The starting design is an antibody Fv modelled against GTP cyclohydrolase 1 feedback regulatory protein from Xenopus tropicalis. All structures here are predicted, and all binding outcomes are computed from them rather than measured.

Target sequence: MPYVLISTQIRMETGPTIVGDEFSDTQLMAQLEADKRTVLGNNFSEYCVNEPPRVTLNKLEKLGYRVVSMTGVGQTLVWCLHKE

Starting design: VH: EVQLVESGGGLVQPGGSLRLSCAASGFNPYLDSINWVRQAPGKGLEWVGEIRMRLLRGTTHYAESVKGRFTISRDDSKNSLYLQMNSLKTEDTAVYYCARSGFIVTKESLTYIAMDPWGQGTTVTVSS VL: DIVMTQTPLSLSVTPGQPASISCKSSQSVVNILGENLLNWVLQKPGQSPQRLIYEASKRSSGVPDRFSGSGSGTDFTLKISRVEAEDVGVYYCMQYFEGSTFGQGTKLEIK

The predicted pose of the binder on its target:
Amino acid sequence: MPYVLISTQIRMETGPTIVGDEFSDTQLMAQLEADKRTVLGNNFSEYCVNEPPRVTLNKLEKLGYRVVSMTGVGQTLVWCLHKE
Amino acid sequence: EVQLVESGGGLVQPGGSLRLSCAASGFNPYLDSINWVRQAPGKGLEWVGEIRMRLLRGTTHYAESVKGRFTISRDDSKNSLYLQMNSLKTEDTAVYYCARSGFIVTKESLTYIAMDPWGQGTTVTVSS
Amino acid sequence: DIVMTQTPLSLSVTPGQPASISCKSSQSVVNILGENLLNWVLQKPGQSPQRLIYEASKRSSGVPDRFSGSGSGTDFTLKISRVEAEDVGVYYCMQYFEGSTFGQGTKLEIK
């Protein structure tokens, strides 16, 4: 899996952190202990963890991912990670 | 290469309704949001609203001037986004554009692009 | 809502001369990463708007280096070092920190 995106929509110390969507690798989502949720009013799903981004980033690092880049839009932060 | 084409503009009486379409090719609903922006004749650009990418939970947001009257929706099976305009007023007369905001992901970077590209626009005229 | 105020609203410039446009926001448009979430957009006559500058100072692909953006926080400037005939149009600043809002526009004309 070349790229993983994680995000948070506010500067939350406790999460949640969005870690995937309905097309994400389900084994990876299980390793991150992510819960699948249906987004209200839409017919698509996302995977979330009730943890700050720091914890998710540490888990992904142990799985061999490295942060490639980070950016934001408004108060939302997005990290892009890659595993060779 | 995202490409956007608006359609559905026309003449409508005050109090009427109209639905605009934004046909999107090369669009990724997970990483791309669509904005609607309008321009009244001889005036500047005015943001109307957006439907955000799924990465940002697919939420909709509206300018105060249109809140409650306009609704943005998405049909991913048709690669189309819509602006439903109800209770139209003469001040809603404008060229309406859709514009993409979204993430570009490479091995070296994650870059956010705000409102690039824009469609060609579709004209809405509200008059008696 | 973040209000964007441009000055001047109109410029008339002799070809080859510089131009400068100011944009002020009613509040900071800097995200937690220190990025200035501000675009400069050009609408040429009869055309759709196009992005010139993003993140206050970064040129979009294909934009000549005579265009430069600067500033941070609430005060931003677009400069054209030598205006050419193809630069005519209306220039807008646009914040994308919270929602999106445009300045009033600055019309650039050639004398």
């Amino acid at each position: 899996m070349p790229y993983v995106l994680i995000s948070t929509q506010i500067r939350m110390e406790t999460g949640p952190t969005i870690v995937g969507d309905e097309f994400s690798d389900t084994q990876l989502m299980a390793q991150l202990e992510a819960d699948k949720r249906t987004v209200l009013g839409n017919n698509f799903s996302e995977y979330c963890v009730n943890e700050p981004p720091r914890v998710t980033l540490n888990k992904l690092e142990k799985l061999g991912y490295r942060v490639v880049s980070m950016t934001g839009v408004g108060q939302t932060l997005v990290w892009c990670l890659h595993k060779e | 290469e995202v490409q956007l084409v608006e359609s559905g503009g026309g003449l409508v009486q005050p109090g009427g309704s109209l639905r605009l379409s934004c046909a999107a090719s090369g669009f990724n609903p997970y990483l791309d949001s669509i904005n609607w922006v309008r321009q009244a004749p001889g005036k500047g650009l005015e943001w109307v609203g957006e439907i955000r990418m799924r990465l940002l939970r697919g939420t909709t947001h509206y300018a105060e001037s249109v809140k409650g009257r306009f609704t943005i929706s998405r049909d991913d099976s048709k690669n189309s986004l819509y602006l439903q305009m109800n209770s139209l007023k003469t001040e809603d007369t404008a060229v309406y554009y859709c514009a993409r905001s979204g993430f570009i992901v490479t091995k070296e970077s994650l870059t956010y692009i705000a409102m690039d590209p824009w469609g060609q626009g579709t004209t809405v005229t509200v008059s008696s | 809502d973040i209000v964007m105020t441009q000055t001047p609203l109109s410029l008339s410039v002799t070809p080859g001369q510089p131009a400068s446009i100011s944009c002020k926001s009613s509040q900071s448009v800097v995200n937690i990463l220190g990025e200035n979430l501000l675009n400069w957009v050009l609408q040429k006559p009869g055309q759709s708007p196009q992005r010139l500058i993003y993140e206050a100072s970064k040129r979009s692909s294909g934009v000549p280096d005579r265009f430069s953006g600067s500033g941070s926080g609430t005060d931003f400037t677009l400069k054209i070092s030598r205006v050419e005939a193809e630069d005519v149009g209306v220039y807008y600043c646009m914040q994308y920190f919270e929602g999106s809002t445009f300045g009033q526009g600055t019309k650039l004309e050639i004398k």

H: and L: mark the binder's heavy and light chains, each numbered sequentially; target residues have no prefix. The binder lies across the target's strands. In CDR-H3, H:Phe103 and H:Leu110 cover Thr71 and Val78. In CDR-H2, H:Leu55 meets Val78, H:Leu56 meets Thr76, and H:Arg57 pairs with Glu46. CDR-L1 rests against Met70, Thr71 and Leu77.

## Round 1

Problem: Suppose H:L55N + H:K107Q + H:S109L were present. Would this design become a poorer binder?

Solution: Yes, a poorer one is predicted. Previously, H:Leu55 rests on Val78, H:Lys107 lies against Tyr3, and H:Ser109 grazes Val68 and Ser69. The variant cannot be placed reliably, so a mismatch between polar asparagine and hydrophobic Val78 is only a possible cause.

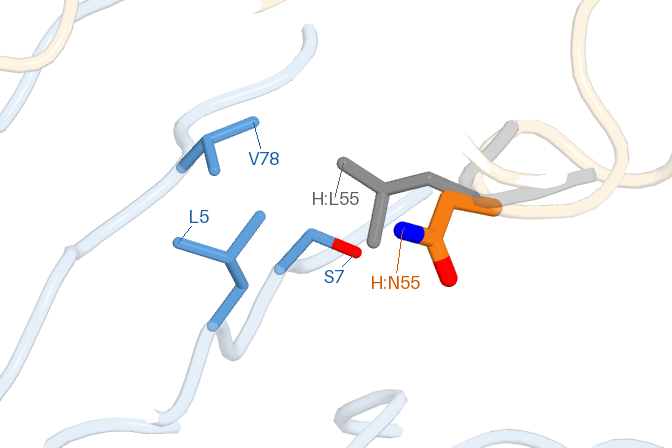
H:L55N is shown near Leu5, Ser7 and Val78, with the old side chain gray, the new one orange and target residues blue. Each close-up shows one of several predicted models, with close polar atoms joined by dashes; the description keeps to bonds found in a majority of the models.

## Round 2

Problem: Compare H:R54W + H:L110W + L:Y96L with the running best: which binds more tightly?

Solution: The running best, by a wide predicted margin. There, H:Arg54 pairs with Glu22, H:Leu110 fits against Thr71, Val78 and Cys80, and L:Tyr96 skims Val73. Tryptophan may be too bulky for the leucine's site, but no dependable pose emerges to check this.

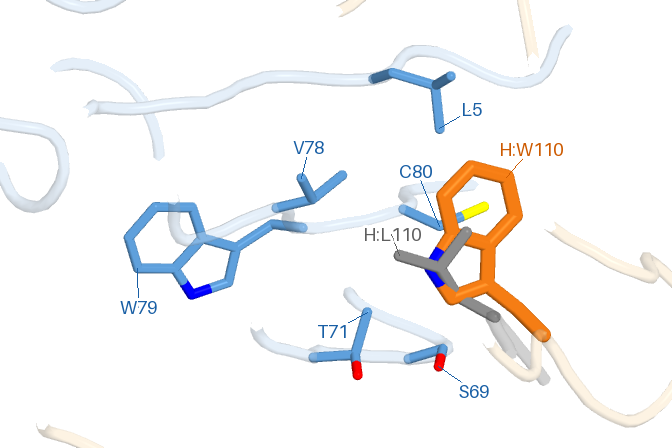
H:L110W is shown among Leu5, Thr71, Val78 and Cys80.

## Round 3

Problem: Would H:L56K + H:T106I + L:F97N likely compromise the binder's hold?

Solution: Unlikely; the predicted hold tightens slightly, making this the running best. In CDR-L3, L:Asn97 replaces packing against Gly74 with a hydrogen bond between backbones, which may help. H:Lys56 keeps the Thr76 contact, while H:Ile106 has no steady partner. The small gain belongs to the set.

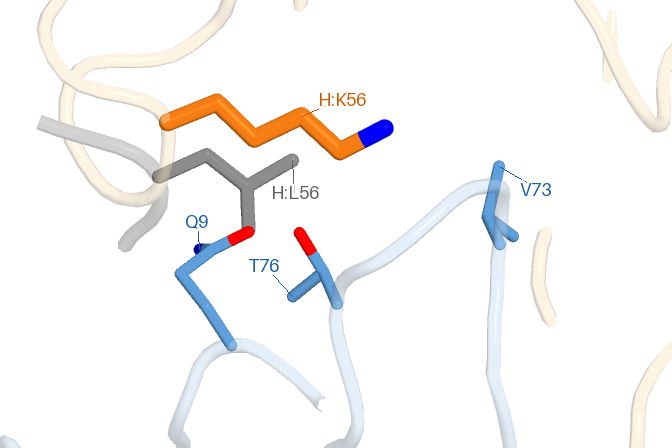
H:L56K is shown beside Gln9, Val73 and Thr76.

## Round 4

Problem: What is the binding consequence of H:Y30F + H:R57F?

Solution: Reduced predicted binding. H:Phe57 trades the Glu46 salt bridge for contact with Gln9 and Ile18. In CDR-H1, H:Phe30 keeps Asp21 and adds Ile18 and Gly20. Losing the tyrosine hydroxyl or the charge pair may outweigh the added packing in this setting.

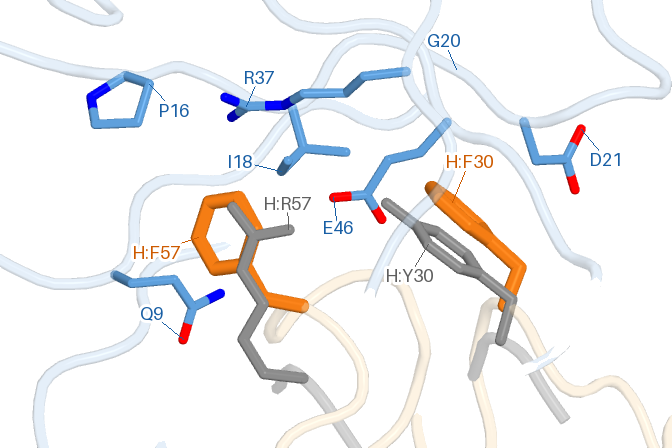
H:R57F and H:Y30F are shown with Gln9, Ile18, Asp21 and Glu46.

## Round 5

Problem: Suppose H:V105L + L:E35Q + L:L37F were present. Would the binder be poorer?

Solution: No, it is predicted to be better, and all three substitutions carry forward. H:Leu105, longer than valine, reaches Tyr3 as well as Cys80. L:Phe37 extends its position's contact from Val73 to Gly72, while L:Gln35 loses glutamate's hydrogen bond to Thr71. Fuller hydrophobic coverage plausibly explains the gain.

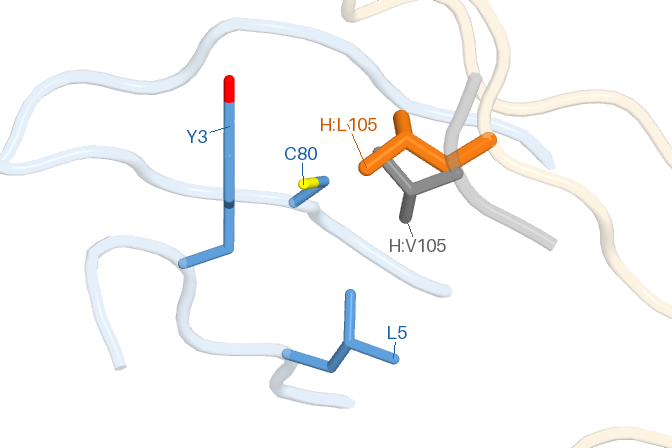
H:V105L is shown with Tyr3, Leu5 and Cys80.

## Round 6

Problem: Which binds more tightly, H:A114P + L:Q35E + L:N97L or the running best?

Solution: The running best, in the prediction. L:Leu97 loses the backbone bond to Gly74, and L:Glu35, like the glutamine, only brushes Thr71. Neither H:Ala114 nor the proline has steady target contact, so any effect there is presumably indirect, perhaps through loop shape.

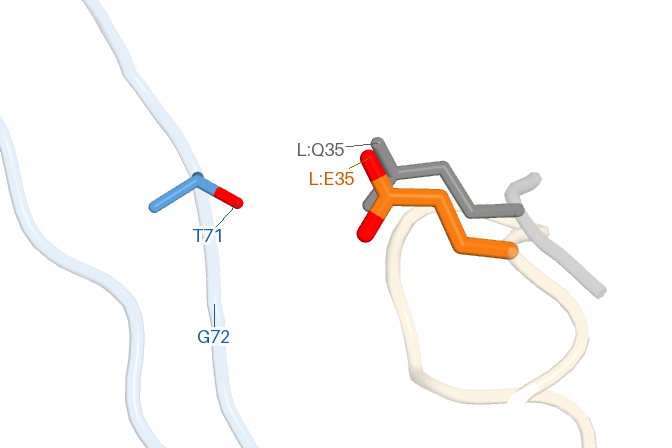
L:Q35E is shown beside Thr71 and Gly72.

## Round 7

Problem: Would H:K56N + L:Q35N + L:F37Y likely loosen the hold?

Solution: Unlikely; the modelled hold stays about the same, and the running best stands. H:Asn56 exchanges Thr76 packing for hydrogen bonds to Gln9 and Thr76. L:Tyr37 bonds to Thr71 and the Gly72 backbone, while L:Asn35 remains marginal. H:Arg57, however, loses its salt bridge. New hydrogen bonds may also gain little because they replace bonds to water.

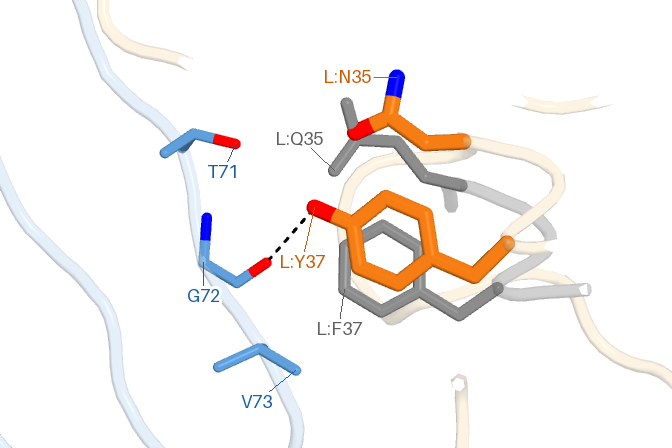
L:F37Y and L:Q35N are shown along Thr71, Gly72 and Val73.

## Round 8

Problem: How would you summarise the effect of H:Y30R + H:L31I?

Solution: Computed binding is reduced. H:Arg30 adds a salt bridge to the existing Asp21 contact, and H:Ile31 stays on Leu5. Elsewhere, H:Leu55 leaves Val78 and H:Leu105 leaves Cys80, suggesting that a new charge pair does not repay lost hydrophobic packing.

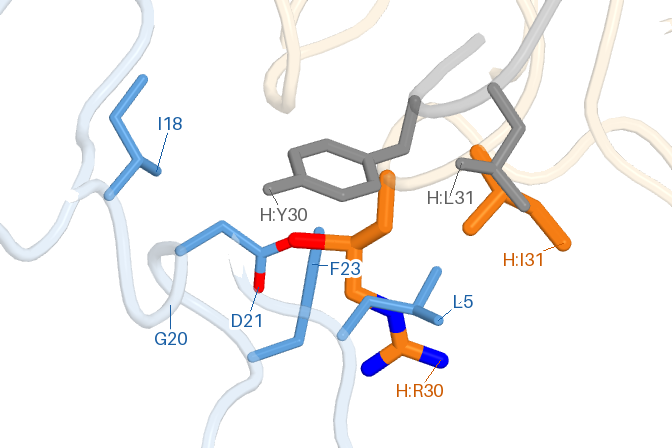
H:Y30R and H:L31I are shown near Leu5, Ile18 and Asp21.

## Round 9

Problem: Suppose the binder carried H:K56L + H:L105I + L:F37L. Would it be poorer?

Solution: Yes, poorer binding is expected. H:Leu56 keeps Thr76 and H:Ile105 keeps Tyr3 and Cys80, but L:Leu37 loses the ring's packing against Gly72 and Val73. That loss may contribute, as may the disappearance of the hydrogen bond from H:Glu108 to Tyr3.

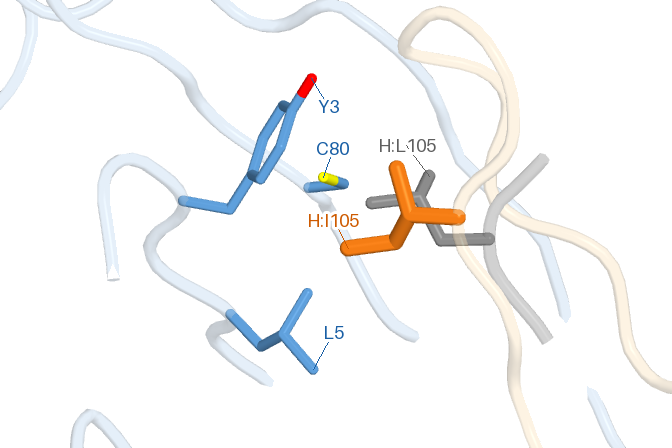
H:L105I is shown with Tyr3, Leu5 and Cys80.

## Round 10

Problem: Compare H:K56L + H:G58Y + H:E108G with the running best: which holds more tightly?

Solution: The running best is predicted to. H:Glu108 bonds to Tyr3, pairs with Arg66 and lies against Val68; glycine has no side chain for these jobs. H:Leu56 retains Thr76 and H:Tyr58 gains packing against Asn42 and Phe44, apparently too little to compensate.

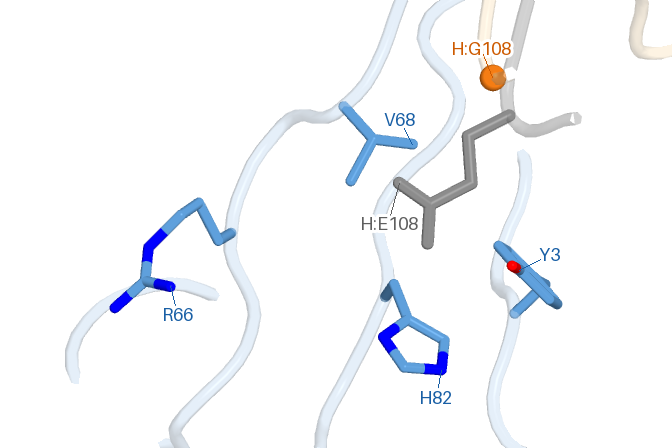
H:E108G is shown with Tyr3, Arg66, Val68 and His82.

## Round 11

Problem: Would H:L110R + L:N97A likely compromise the hold?

Solution: Yes, severely, according to the prediction. H:Leu110 ordinarily covers Thr71 and Val78 and makes a backbone bond to Ser69, while L:Asn97 bonds to Gly74. Burying a charge in the leucine's place is probably costly, although the variant's pose is too uncertain to interpret.

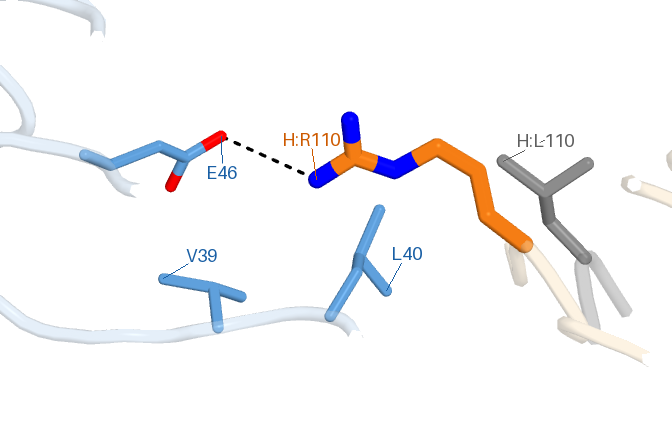
H:L110R is shown near Val39, Leu40 and Glu46, with the old binder laid onto the new pose.

## Round 12

Problem: What does H:G58Q + H:S109H + H:L110Y mean for binding?

Solution: Greatly reduced predicted binding. H:Gly58 only skims Asn42 and Phe44, and H:Ser109 skims Ser69, whereas H:Leu110 sits against the strands. All three replacements are larger, so crowding is plausible, but no trustworthy pose shows it.

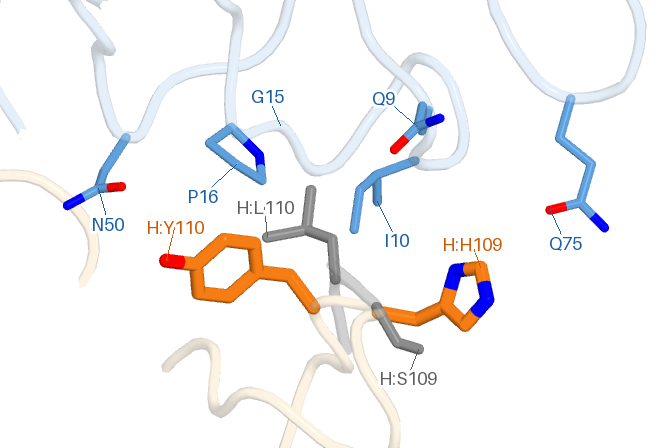
H:L110Y and H:S109H are shown near Gln9, Ile10 and Pro16, with the old binder superposed on the new pose.

## Round 13

Problem: Suppose H:Y30L + H:R57F + L:F37L were present. Would binding suffer?

Solution: Yes, it is predicted to weaken. H:Phe57 touches Gln9, Ile18 and Glu46 but gives up the salt bridge and a backbone bond to Asn42. H:Leu30 keeps Asp21, and L:Leu37 keeps Val73 but not Gly72. Shrinking two aromatic side chains may cost more than the new ring supplies.

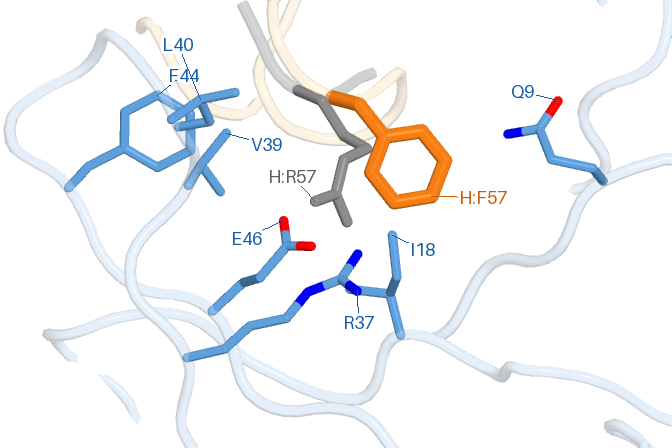
H:R57F is shown among Gln9, Ile18, Val39 and Glu46.

## Round 14

Problem: Set H:K56L + H:R57F against the running best: which binds more tightly?

Solution: The variant, by a large predicted margin, and it becomes the running best. H:Phe57 abandons Glu46 and spreads over Ser7, Thr8, Gln9, Ile18 and Thr76. The restored H:Leu56 covers Val73 as well as Thr76, and H:Tyr30 gains Ile18 and Gly20. Replacing two charged side chains probably creates a continuous nonpolar patch. Each substitution has appeared in losing combinations, so the benefit may require both together, or intact partners such as H:Tyr30.

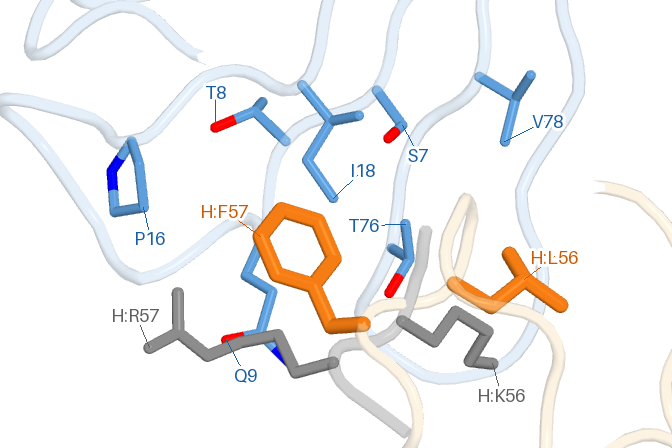
H:R57F and H:K56L are shown with Ser7, Gln9, Ile18 and Thr76, with the old binder laid onto the new pose.

## Round 15

Problem: Would H:N28T + H:Y30G + L:F37L likely weaken the hold?

Solution: Yes, the modelled hold weakens. H:Tyr30 spans Ile18, Gly20, Asp21 and Phe44, whereas glycine merely grazes Phe44. L:Leu37 also loses firm contact with Val73. H:Thr28 finds Phe23, seemingly a poor exchange for two rings.

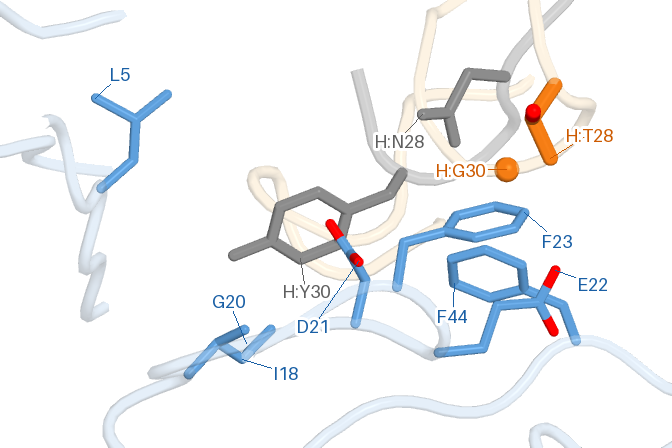
H:Y30G and H:N28T are shown with Ile18, Asp21, Phe23 and Phe44.

## Round 16

Problem: In brief, how does H:L55H + H:E108Y + H:L110T affect binding?

Solution: Computed binding falls sharply. In the running best, both leucines touch Leu5 and Val78, and H:Glu108 pairs with Arg66. The variant has no reliable placement, but making the leucine positions polar while removing the charge could undo several anchors at once.

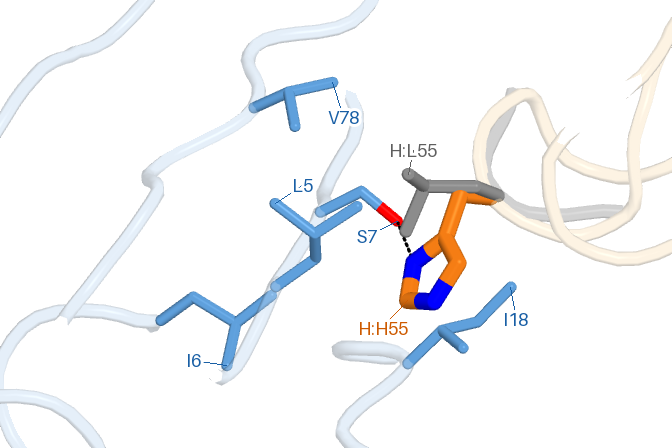
H:L55H is shown with Leu5, Ser7, Ile18 and Val78.

## Round 17

Problem: Suppose H:R52Y + H:F57G were present. Would this be a poorer binder?

Solution: Yes, a far poorer one is predicted. H:Gly57 retains only faint contact with Gln9 and Thr76 from the ring's broad footprint. H:Tyr52, like the arginine, hardly reaches Val73, so the missing phenylalanine is the likelier cause, though it is not isolated.

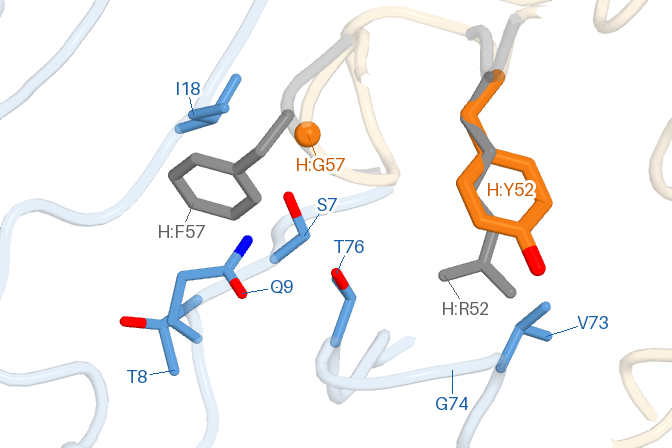
H:F57G and H:R52Y are shown with Gln9, Ile18, Val73 and Thr76.

## The resulting design

The best design overall comes from Round 14 and is predicted to bind far better than the start. It carries H:R57F + H:V105L + H:T106I + L:E35Q + L:L37F + L:F97N.

Final sequence: VH: EVQLVESGGGLVQPGGSLRLSCAASGFNPYLDSINWVRQAPGKGLEWVGEIRMRLLFGTTHYAESVKGRFTISRDDSKNSLYLQMNSLKTEDTAVYYCARSGFILIKESLTYIAMDPWGQGTTVTVSS VL: DIVMTQTPLSLSVTPGQPASISCKSSQSVVNILGQNFLNWVLQKPGQSPQRLIYEASKRSSGVPDRFSGSGSGTDFTLKISRVEAEDVGVYYCMQYNEGSTFGQGTKLEIK

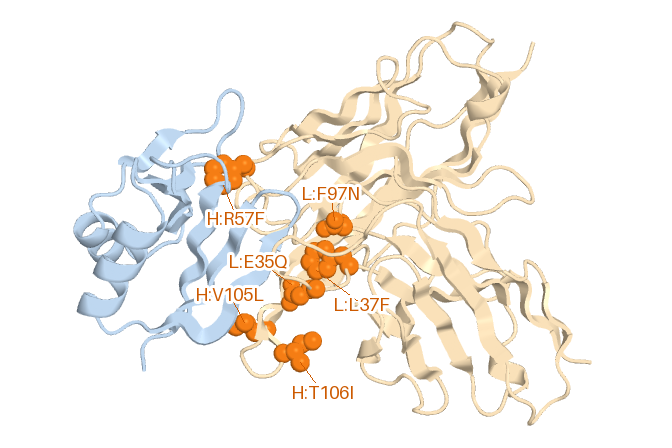
The whole final complex is shown with the target pale blue, the binder pale orange and side chains that differ from the start as orange spheres.

What, then, does this target want? The predictions favor hydrophobic coverage of its strands: H:Leu55 and H:Leu110 over Leu5 and Val78, H:Phe103 beside them, H:Leu105 at Tyr3 and Cys80, and H:Leu56 together with H:Phe57 around Thr76. They also favor rings at H:Tyr30 and L:Phe37, where tyrosine appears tolerated too. Polar groups suit specific partners, with acidic H:Glu108 facing Arg66 and Tyr3, and L:Gln35 bonding to Thr71 in the final model.

The predictions disfavor bulky, charged or polar replacements for H:Leu110, polar ones for H:Leu55, and removal of those rings or the H:Glu108 charge. Extra hydrogen bonds or salt bridges seem not to pay when packing is lost. Because every round combines substitutions, these preferences for individual positions remain inferences.